The target is a GHMP kinase C-terminal domain-containing protein from Pseudomonadota.

Target sequence: MDQLVAARGQAGHALLIDCRSLAVQAVPVPKGLAVLIAHSRVRRGLVDSHYNERRQACEAAALHLGVPALRDLTPAQLQGCGLDELTLRRARHVVTENERTRSAALALAAGDIPQVSRLMAESHASLRDDFEVSVPAVDQLVAIVSAVLGGEGGCRMTGGGFGGCVVALLPQGAVEAVTQAVHTHYRSPEGLPATLFLCDASAGVGPLR

Starting minibinder sequence: MLKRLLEELEKAKREKLSESEVNRLISDMVDESIEEALKGDDGKEVLPQLFGKTGSYAPVVVRKKPKKR

Modelled complex:
Amino acid sequence: MDQLVAARGQAGHALLIDCRSLAVQAVPVPKGLAVLIAHSRVRRGLVDSHYNERRQACEAAALHLGVPALRDLTPAQLQGCGLDELTLRRARHVVTENERTRSAALALAAGDIPQVSRLMAESHASLRDDFEVSVPAVDQLVAIVSAVLGGEGGCRMTGGGFGGCVVALLPQGAVEAVTQAVHTHYRSPEGLPATLFLCDASAGVGPLR
Amino acid sequence: MLKRLLEELEKAKREKLSESEVNRLISDMVDESIEEALKGDDGKEVLPQLFGKTGSYAPVVVRKKPKKR
Repeated sequence: MDQLVAARGQAGHALLIDCRSLAVQAVPVPKGLAVLIAHSRVRRGLVDSHYNERRQACEAAALHLGVPALRDLTPAQLQGCGLDELTLRRARHVVTENERTRSAALALAAGDIPQVSRLMAESHASLRDDFEVSVPAVDQLVAIVSAVLGGEGGCRMTGGGFGGCVVALLPQGAVEAVTQAVHTHYRSPEGLPATLFLCDASAGVGPLR
Repeated sequence: MLKRLLEELEKAKREKLSESEVNRLISDMVDESIEEALKGDDGKEVLPQLFGKTGSYAPVVVRKKPKKR
């Protein structure tokens, strides 16, 4: 058990989890990349009610289109489908995010960082505009980090939304520049700096230094 | 936290949780791991979610808690 878990959770891998089958697939992370978390210091409120609205919209869209779940659709099947605008935006996010997640796993394994960067930016824009689960402070953090990284890394919101964190995938050598940019340019609505966590892609289930 | 994540996924399979319930479970564990790291407990692992949300896939990167910056 512990040996198998360590092999699957070995440093230098991401886990791709299929939420229907519960299959877990390890995806190698290219050497020299780090993961950075930046907490906006904006507390998440009313998450349960927002989650339930999104869930209900997605269920209504799947029922309207005669599929078991939105993962069973392609973006083309949403064209002219008869959904109201709000429900269409929720469904479009889920359908395209499923495709982006699969594409990102392949791009990451291939070391195609410019593609990972584009996919992370598209994911954040979709979460912001179609799923509407971001907030201005988080969008500002993403913009600050992305401006430093360009095509060398990516950034998006992470977790349940409505505040909280962004995640960045970036070269180890870019960490100081990103950290300085966030320190210089970001303040929460209450005037607080972000809190940053550097996650070492080489770290695993074993002891840390 | 990785060990706990895998245990929760096995439990979700036994309890036949829906796709949306599994996605919510993973999202909650991601948020919980970050909140524990904010408390300054250096032994906690963080589960940074690189992609997914409210879909069928949620890639998760498992790390030991990094030093705060």

All structures and binding outcomes described here are computed predictions, not measurements.

The predicted change in binding for the mutant K3A/E19M is a large decrease. Binder K3 has no lasting contact, but E19 forms salt bridges with target R20 and R71, which methionine cannot replace. That loss is a plausible cause, although the mutant cannot be placed reliably on the target. The starting design remains the parent sequence.

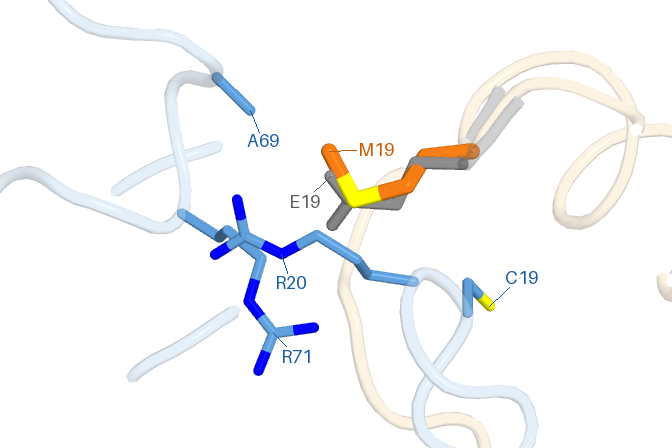
Binder E19M near target C19, R20 and R71, with the old side chain gray, the new one orange and target residues blue. Dashes in these pictures mark polar contacts in a single prediction; the text counts only contacts that most of the models share.

For binding to the target, L5K/F51Y/R69V is predicted to be harmful. Binder F51 fills a largely nonpolar pocket; tyrosine keeps target T101 and A104 but loses L119, M120 and S123, perhaps because its hydroxyl is costly to bury. R69V also removes a salt bridge to target E176, and L5K a faint contact with target I17.

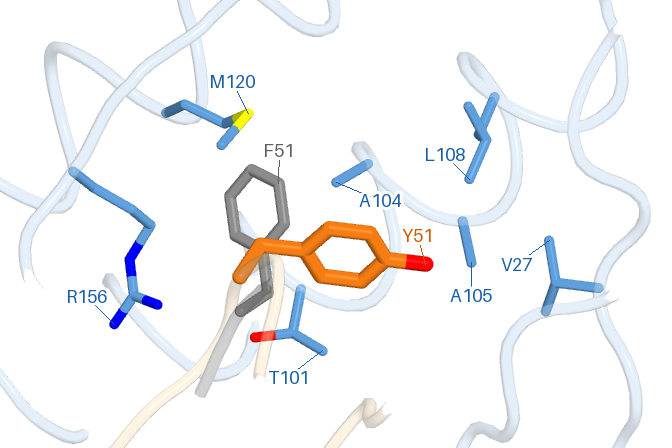
Binder F51Y near target T101, A104 and M120.

Introducing L5E/L38K/P66V is expected to leave binding about the same, and the edits are not kept. Binder K38 retains target F197 but leaves H39 and T195 and approaches the like-charged R41. Binder V66 loses proline's packing against target F197–C199, and binder E5 makes no stable contact. These losses appear tolerable.

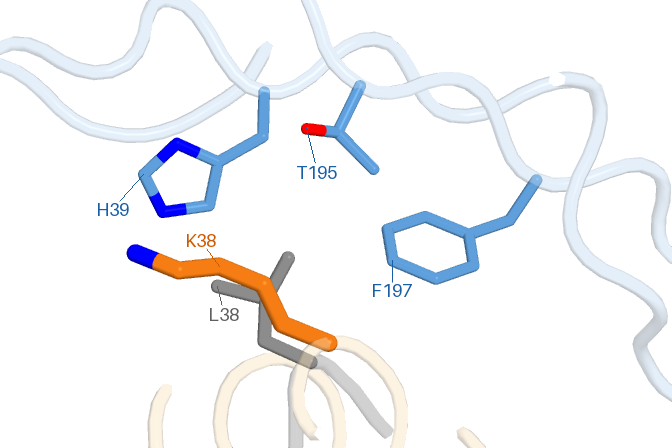
Binder L38K near target H39, T195 and F197.

The modelled effect of L6Y/K13R/P59V is a large increase in binding, and this mutant becomes the parent sequence. In the binder's first helix, Y6 rests against target V24, which leucine only grazes, and R13 keeps the contact with target L22. In the second strand, V59 retains target L16 but not T101. Valine suits a β-strand better than proline and may steady the pairing with target L15–I17, though no edit is tested alone.

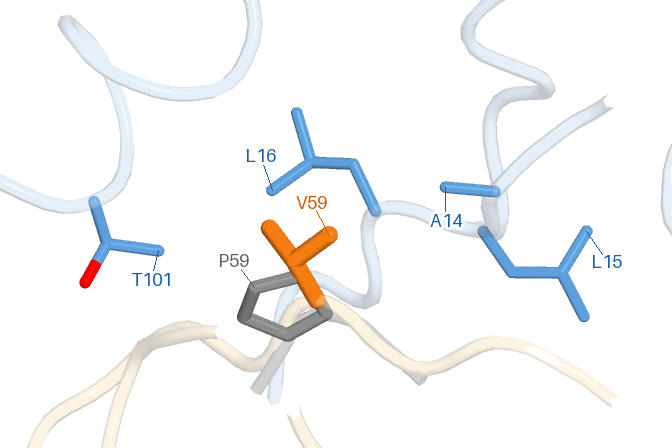
Binder P59V near target A14, L15, L16 and T101.

For predicted binding, R13A/E35F is inconsequential, and the parent sequence stays. Binder A13 scarcely reaches target L22, and E35F removes a hydrogen bond to target H39, suggesting that neither original side chain is essential.

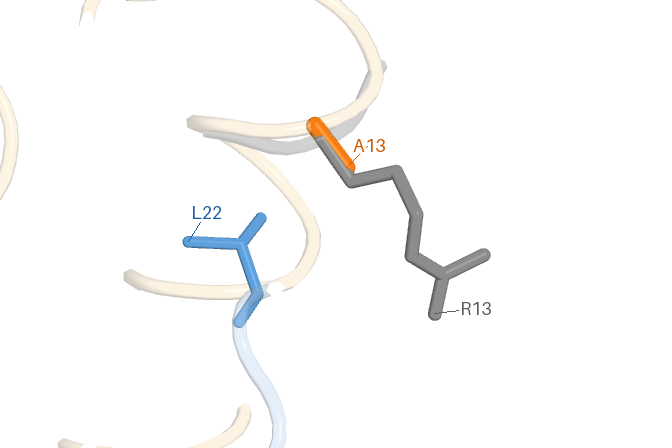
Binder R13A beside target L22.

Introducing E19D/S56P is predicted to lower binding. The shorter binder D19 loses the salt bridge to target R20. Binder P56 keeps its backbone hydrogen bond to target C19 but loses the one to target N98, as might follow from proline's lack of an amide hydrogen. Either loss could matter.

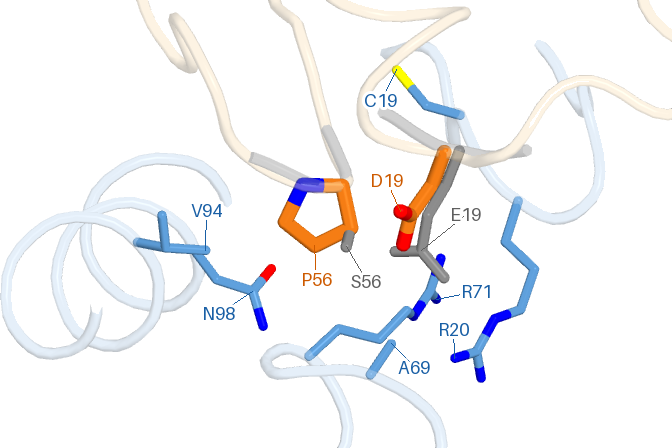
Binder E19D/S56P near target C19, R20, R71 and N98.

The computed change in binding for P48T/P66E is an increase, and both edits enter the parent sequence. In the binder's first strand, T48 exchanges packing against target V35 and I37 for a hydrogen bond to T158. In the binder's tail, E66 gains a backbone hydrogen bond with target L198 and touches D200. Both sites may benefit from hydrogen-bond donors that proline lacks.

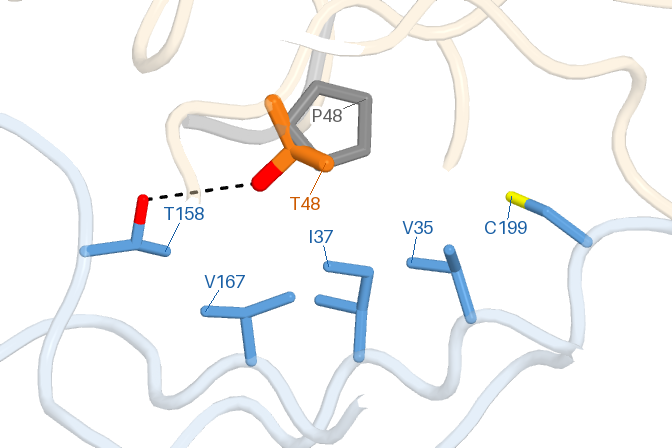
Binder P48T near target V35, I37 and T158.

For binding, L9E/E35K/V61T is predicted to be very harmful. Binder position 9 moves from target I17 to L22, and binder Y6 leaves target A6 and V24, so a charge on this nonpolar face may unsettle the first helix. E35K removes only a marginal contact with target H39, and binder T61 still meets target A14.

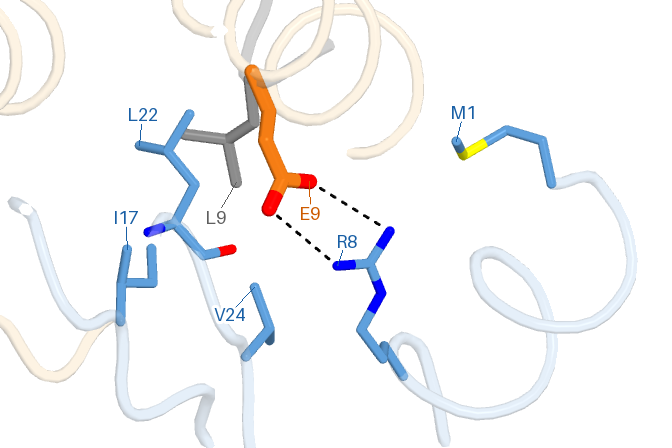
Binder L9E near target I17, L22 and V24.

Introducing L38F/L50D is expected to weaken binding. Binder F38 adds contacts with target I37 and L196, while binder I34 loses target C165. Binder D50 keeps its backbone bond to target R156 but shifts from V167 to L169. Placing a carboxylate among nonpolar side chains may outweigh the added packing.

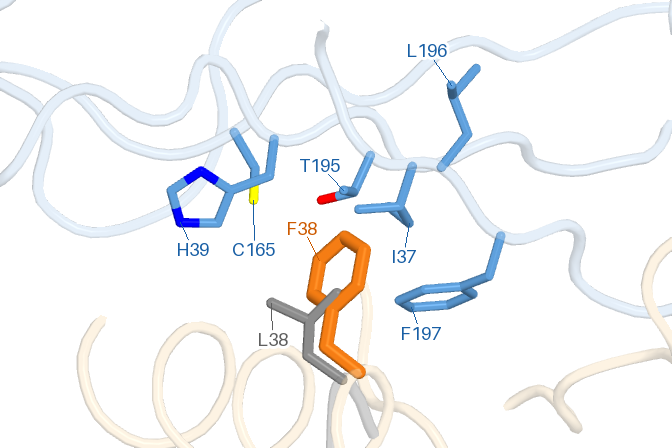
Binder L38F near target I37, H39, T195 and F197.

The predicted result of S56F/E66A is a decrease in binding. In the binder's central loop, S56 hydrogen-bonds to target C19 and N98. Phenylalanine spreads onto target L16, D18, T101 and R102, but those bonds disappear and the binder shifts, suggesting that bulk is a poor substitute. E66A also gives up the backbone pairing with target L198.

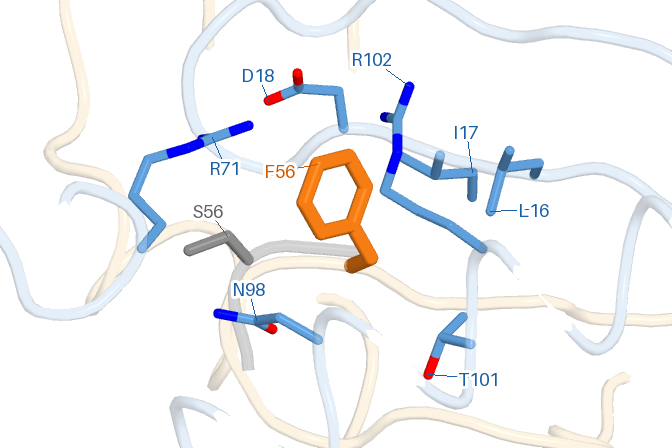
Binder S56F near target L16, D18, R71 and N98.

For modelled binding, E10P/I34P/G52W is severely damaging. The backbone of binder G52 hydrogen-bonds to target E97 and T101; tryptophan only brushes them, probably for lack of room, and the binder is displaced. Both prolines fall in helices, which they may distort, and I34P loses target I37 and F197.

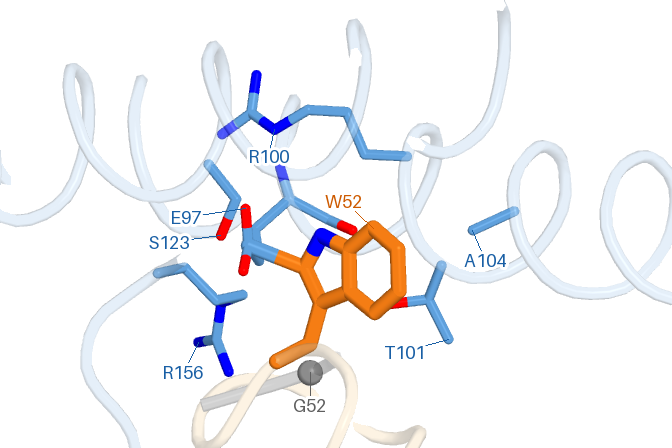
Binder G52W near target E97, T101 and R156.

Introducing L9A/S56Q lowers predicted binding. Binder Q56 preserves the backbone bonds, but trades serine's side-chain bond to target N98 for one to the R71 backbone. Binder A9 no longer reaches target I17, and binder L5 and Y6 also lose packing, consistent with a loosened first helix.

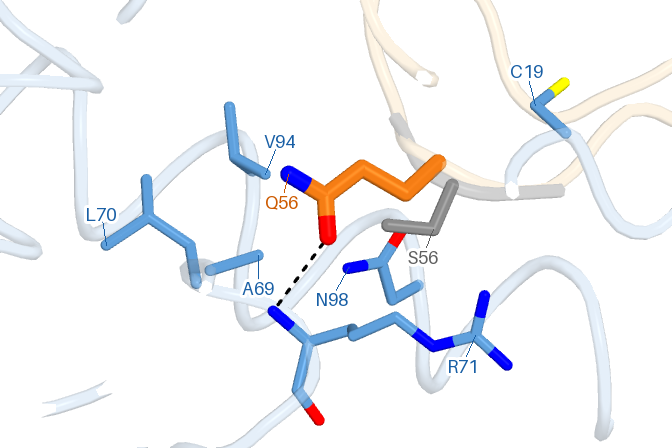
Binder S56Q near target C19, R71 and N98.

The expected change in binding for E19R/E45S is a decrease. Binder E19 pairs with target R20 and R71 in the parent sequence, whereas arginine keeps only target C19 and is probably repelled by its basic neighbours. E45S additionally removes a hydrogen bond to target Q10.

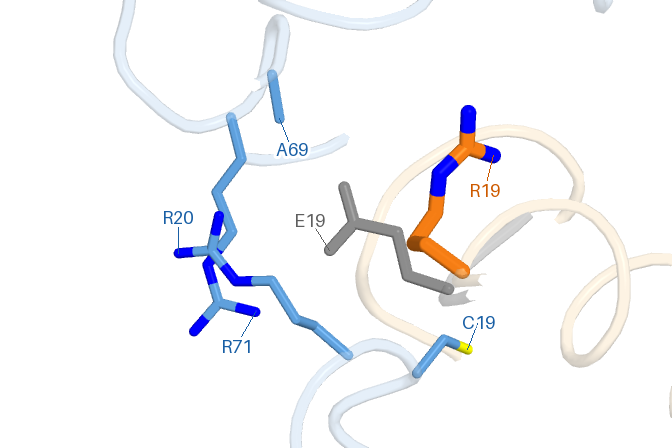
Binder E19R near target C19, R20 and R71.

For binding, Y6I/S27L is predicted to matter little, and it is not carried forward. Binder I6 loses tyrosine's contacts with target M1, A6 and V24, while binder L27 settles against target G159. Unless these changes offset each other, binder Y6 is dispensable, as R13 seems to be, which points indirectly to P59V for their joint gain.

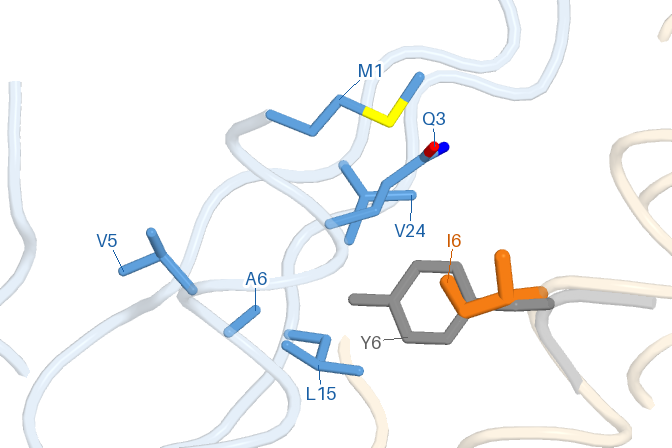
Binder Y6I near target M1, A6 and V24.

Introducing I34A/L38M is predicted to reduce binding. In the binder's second helix, I34 lies against target I37, C165 and F197, a patch that alanine hardly reaches. Binder M38 also loses target F197. Since lysine appears tolerable at position 38, the smaller side chain at 34 is the likelier cause.

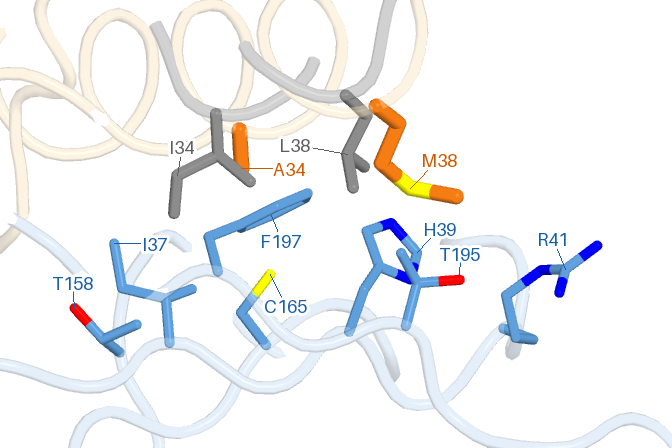
Binder I34A/L38M near target I37, H39, C165 and F197.

The computed effect of V22L/G52R is a large drop in binding. Binder R52 keeps the backbone bond to target T101 but not E97, and neighbouring binder F51 loses target L119. V22L also forfeits contact with target L22. Together with the G52W mutant, this suggests that the loop needs glycine's small size or flexibility.

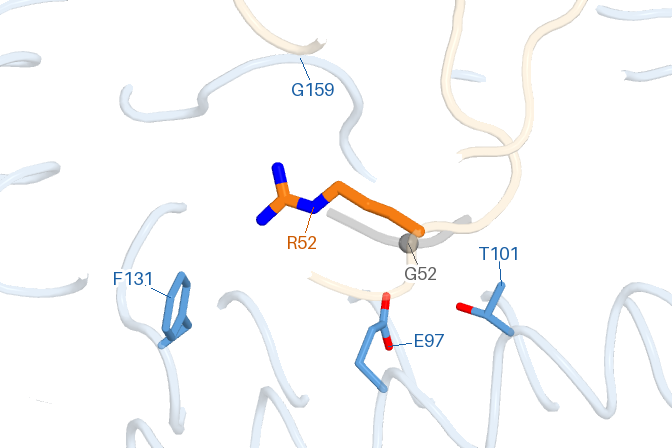
Binder G52R near target E97, T101 and F131.

For predicted binding, V62I/K64R is roughly neutral, and the parent sequence is retained. Binder I62 gains only a glancing contact with target L15, and binder R64 loses the backbone pairing with target D200. Binder L9 also leaves target I17, so that contact alone may not be decisive.

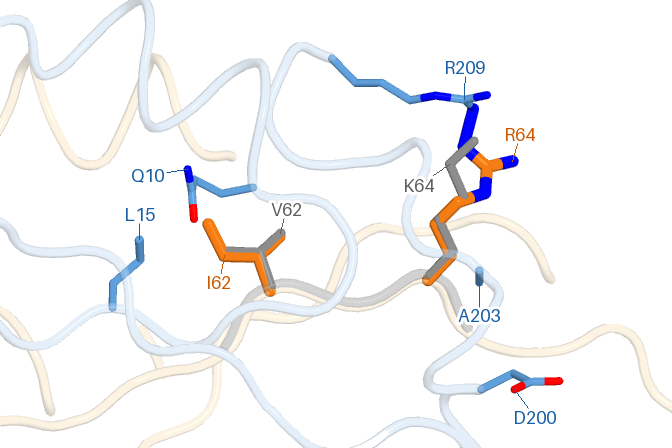
Binder V62I/K64R near target L15 and D200.

Introducing S20D/Q49Y is expected to lower binding. Binder D20 engages target Y51 and R55 but brings its negative charge near target E59. Binder Y49 lies across target R156, T158 and G159, yet loses the backbone bond to R156. The binder shifts and its salt bridge to target R20 breaks; repulsion, bulk or both could be responsible.

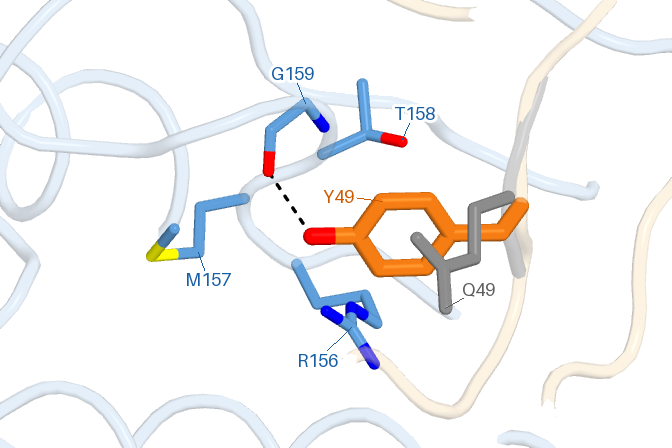
Binder Q49Y near target R156, T158 and G159.

The best design overall carries L6Y/K13R/P48T/P59V/P66E. Its interface is modelled with confidence, and its predicted binding is far better than that of the starting design.

Final sequence: MLKRLYEELEKARREKLSESEVNRLISDMVDESIEEALKGDDGKEVLTQLFGKTGSYAVVVVRKKEKKR

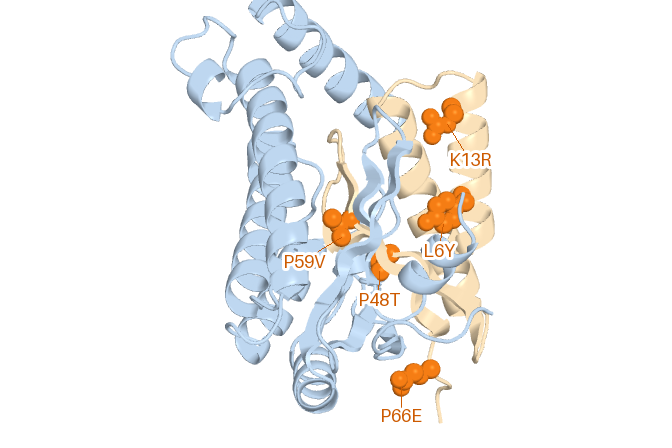
The final complex, with the target pale blue, the binder pale orange and side chains that differ from the start as orange spheres.

The predictions favor a binder that meets this target through backbone hydrogen bonds supported by nonpolar packing, although every mutant combines edits and individual preferences are therefore inferred. Binder Q49 and L50 bond to the target's R156–T158 stretch, and binder S56, A58 and V60 pair with target C19, I17 and L15. Valine at binder position 59, threonine at 48 and glutamate at 66 are favored over proline. Between them, the preferred binder residues are phenylalanine at 51 for the pocket at target L119 and M120, glycine at 52, and a small, hydrogen-bonding serine at 56.

On the binder's helices, the predictions favor glutamate at 19 to reach target R20 and R71, leucine at 9 and isoleucine at 34, while positions 6 and 13 seem more permissive. They disfavor charge at nonpolar positions 9 and 50, truncation at 9 or 34, a shortened, neutralized or reversed charge at 19, and bulky replacements at 49, 52 or 56 that cost backbone hydrogen bonds.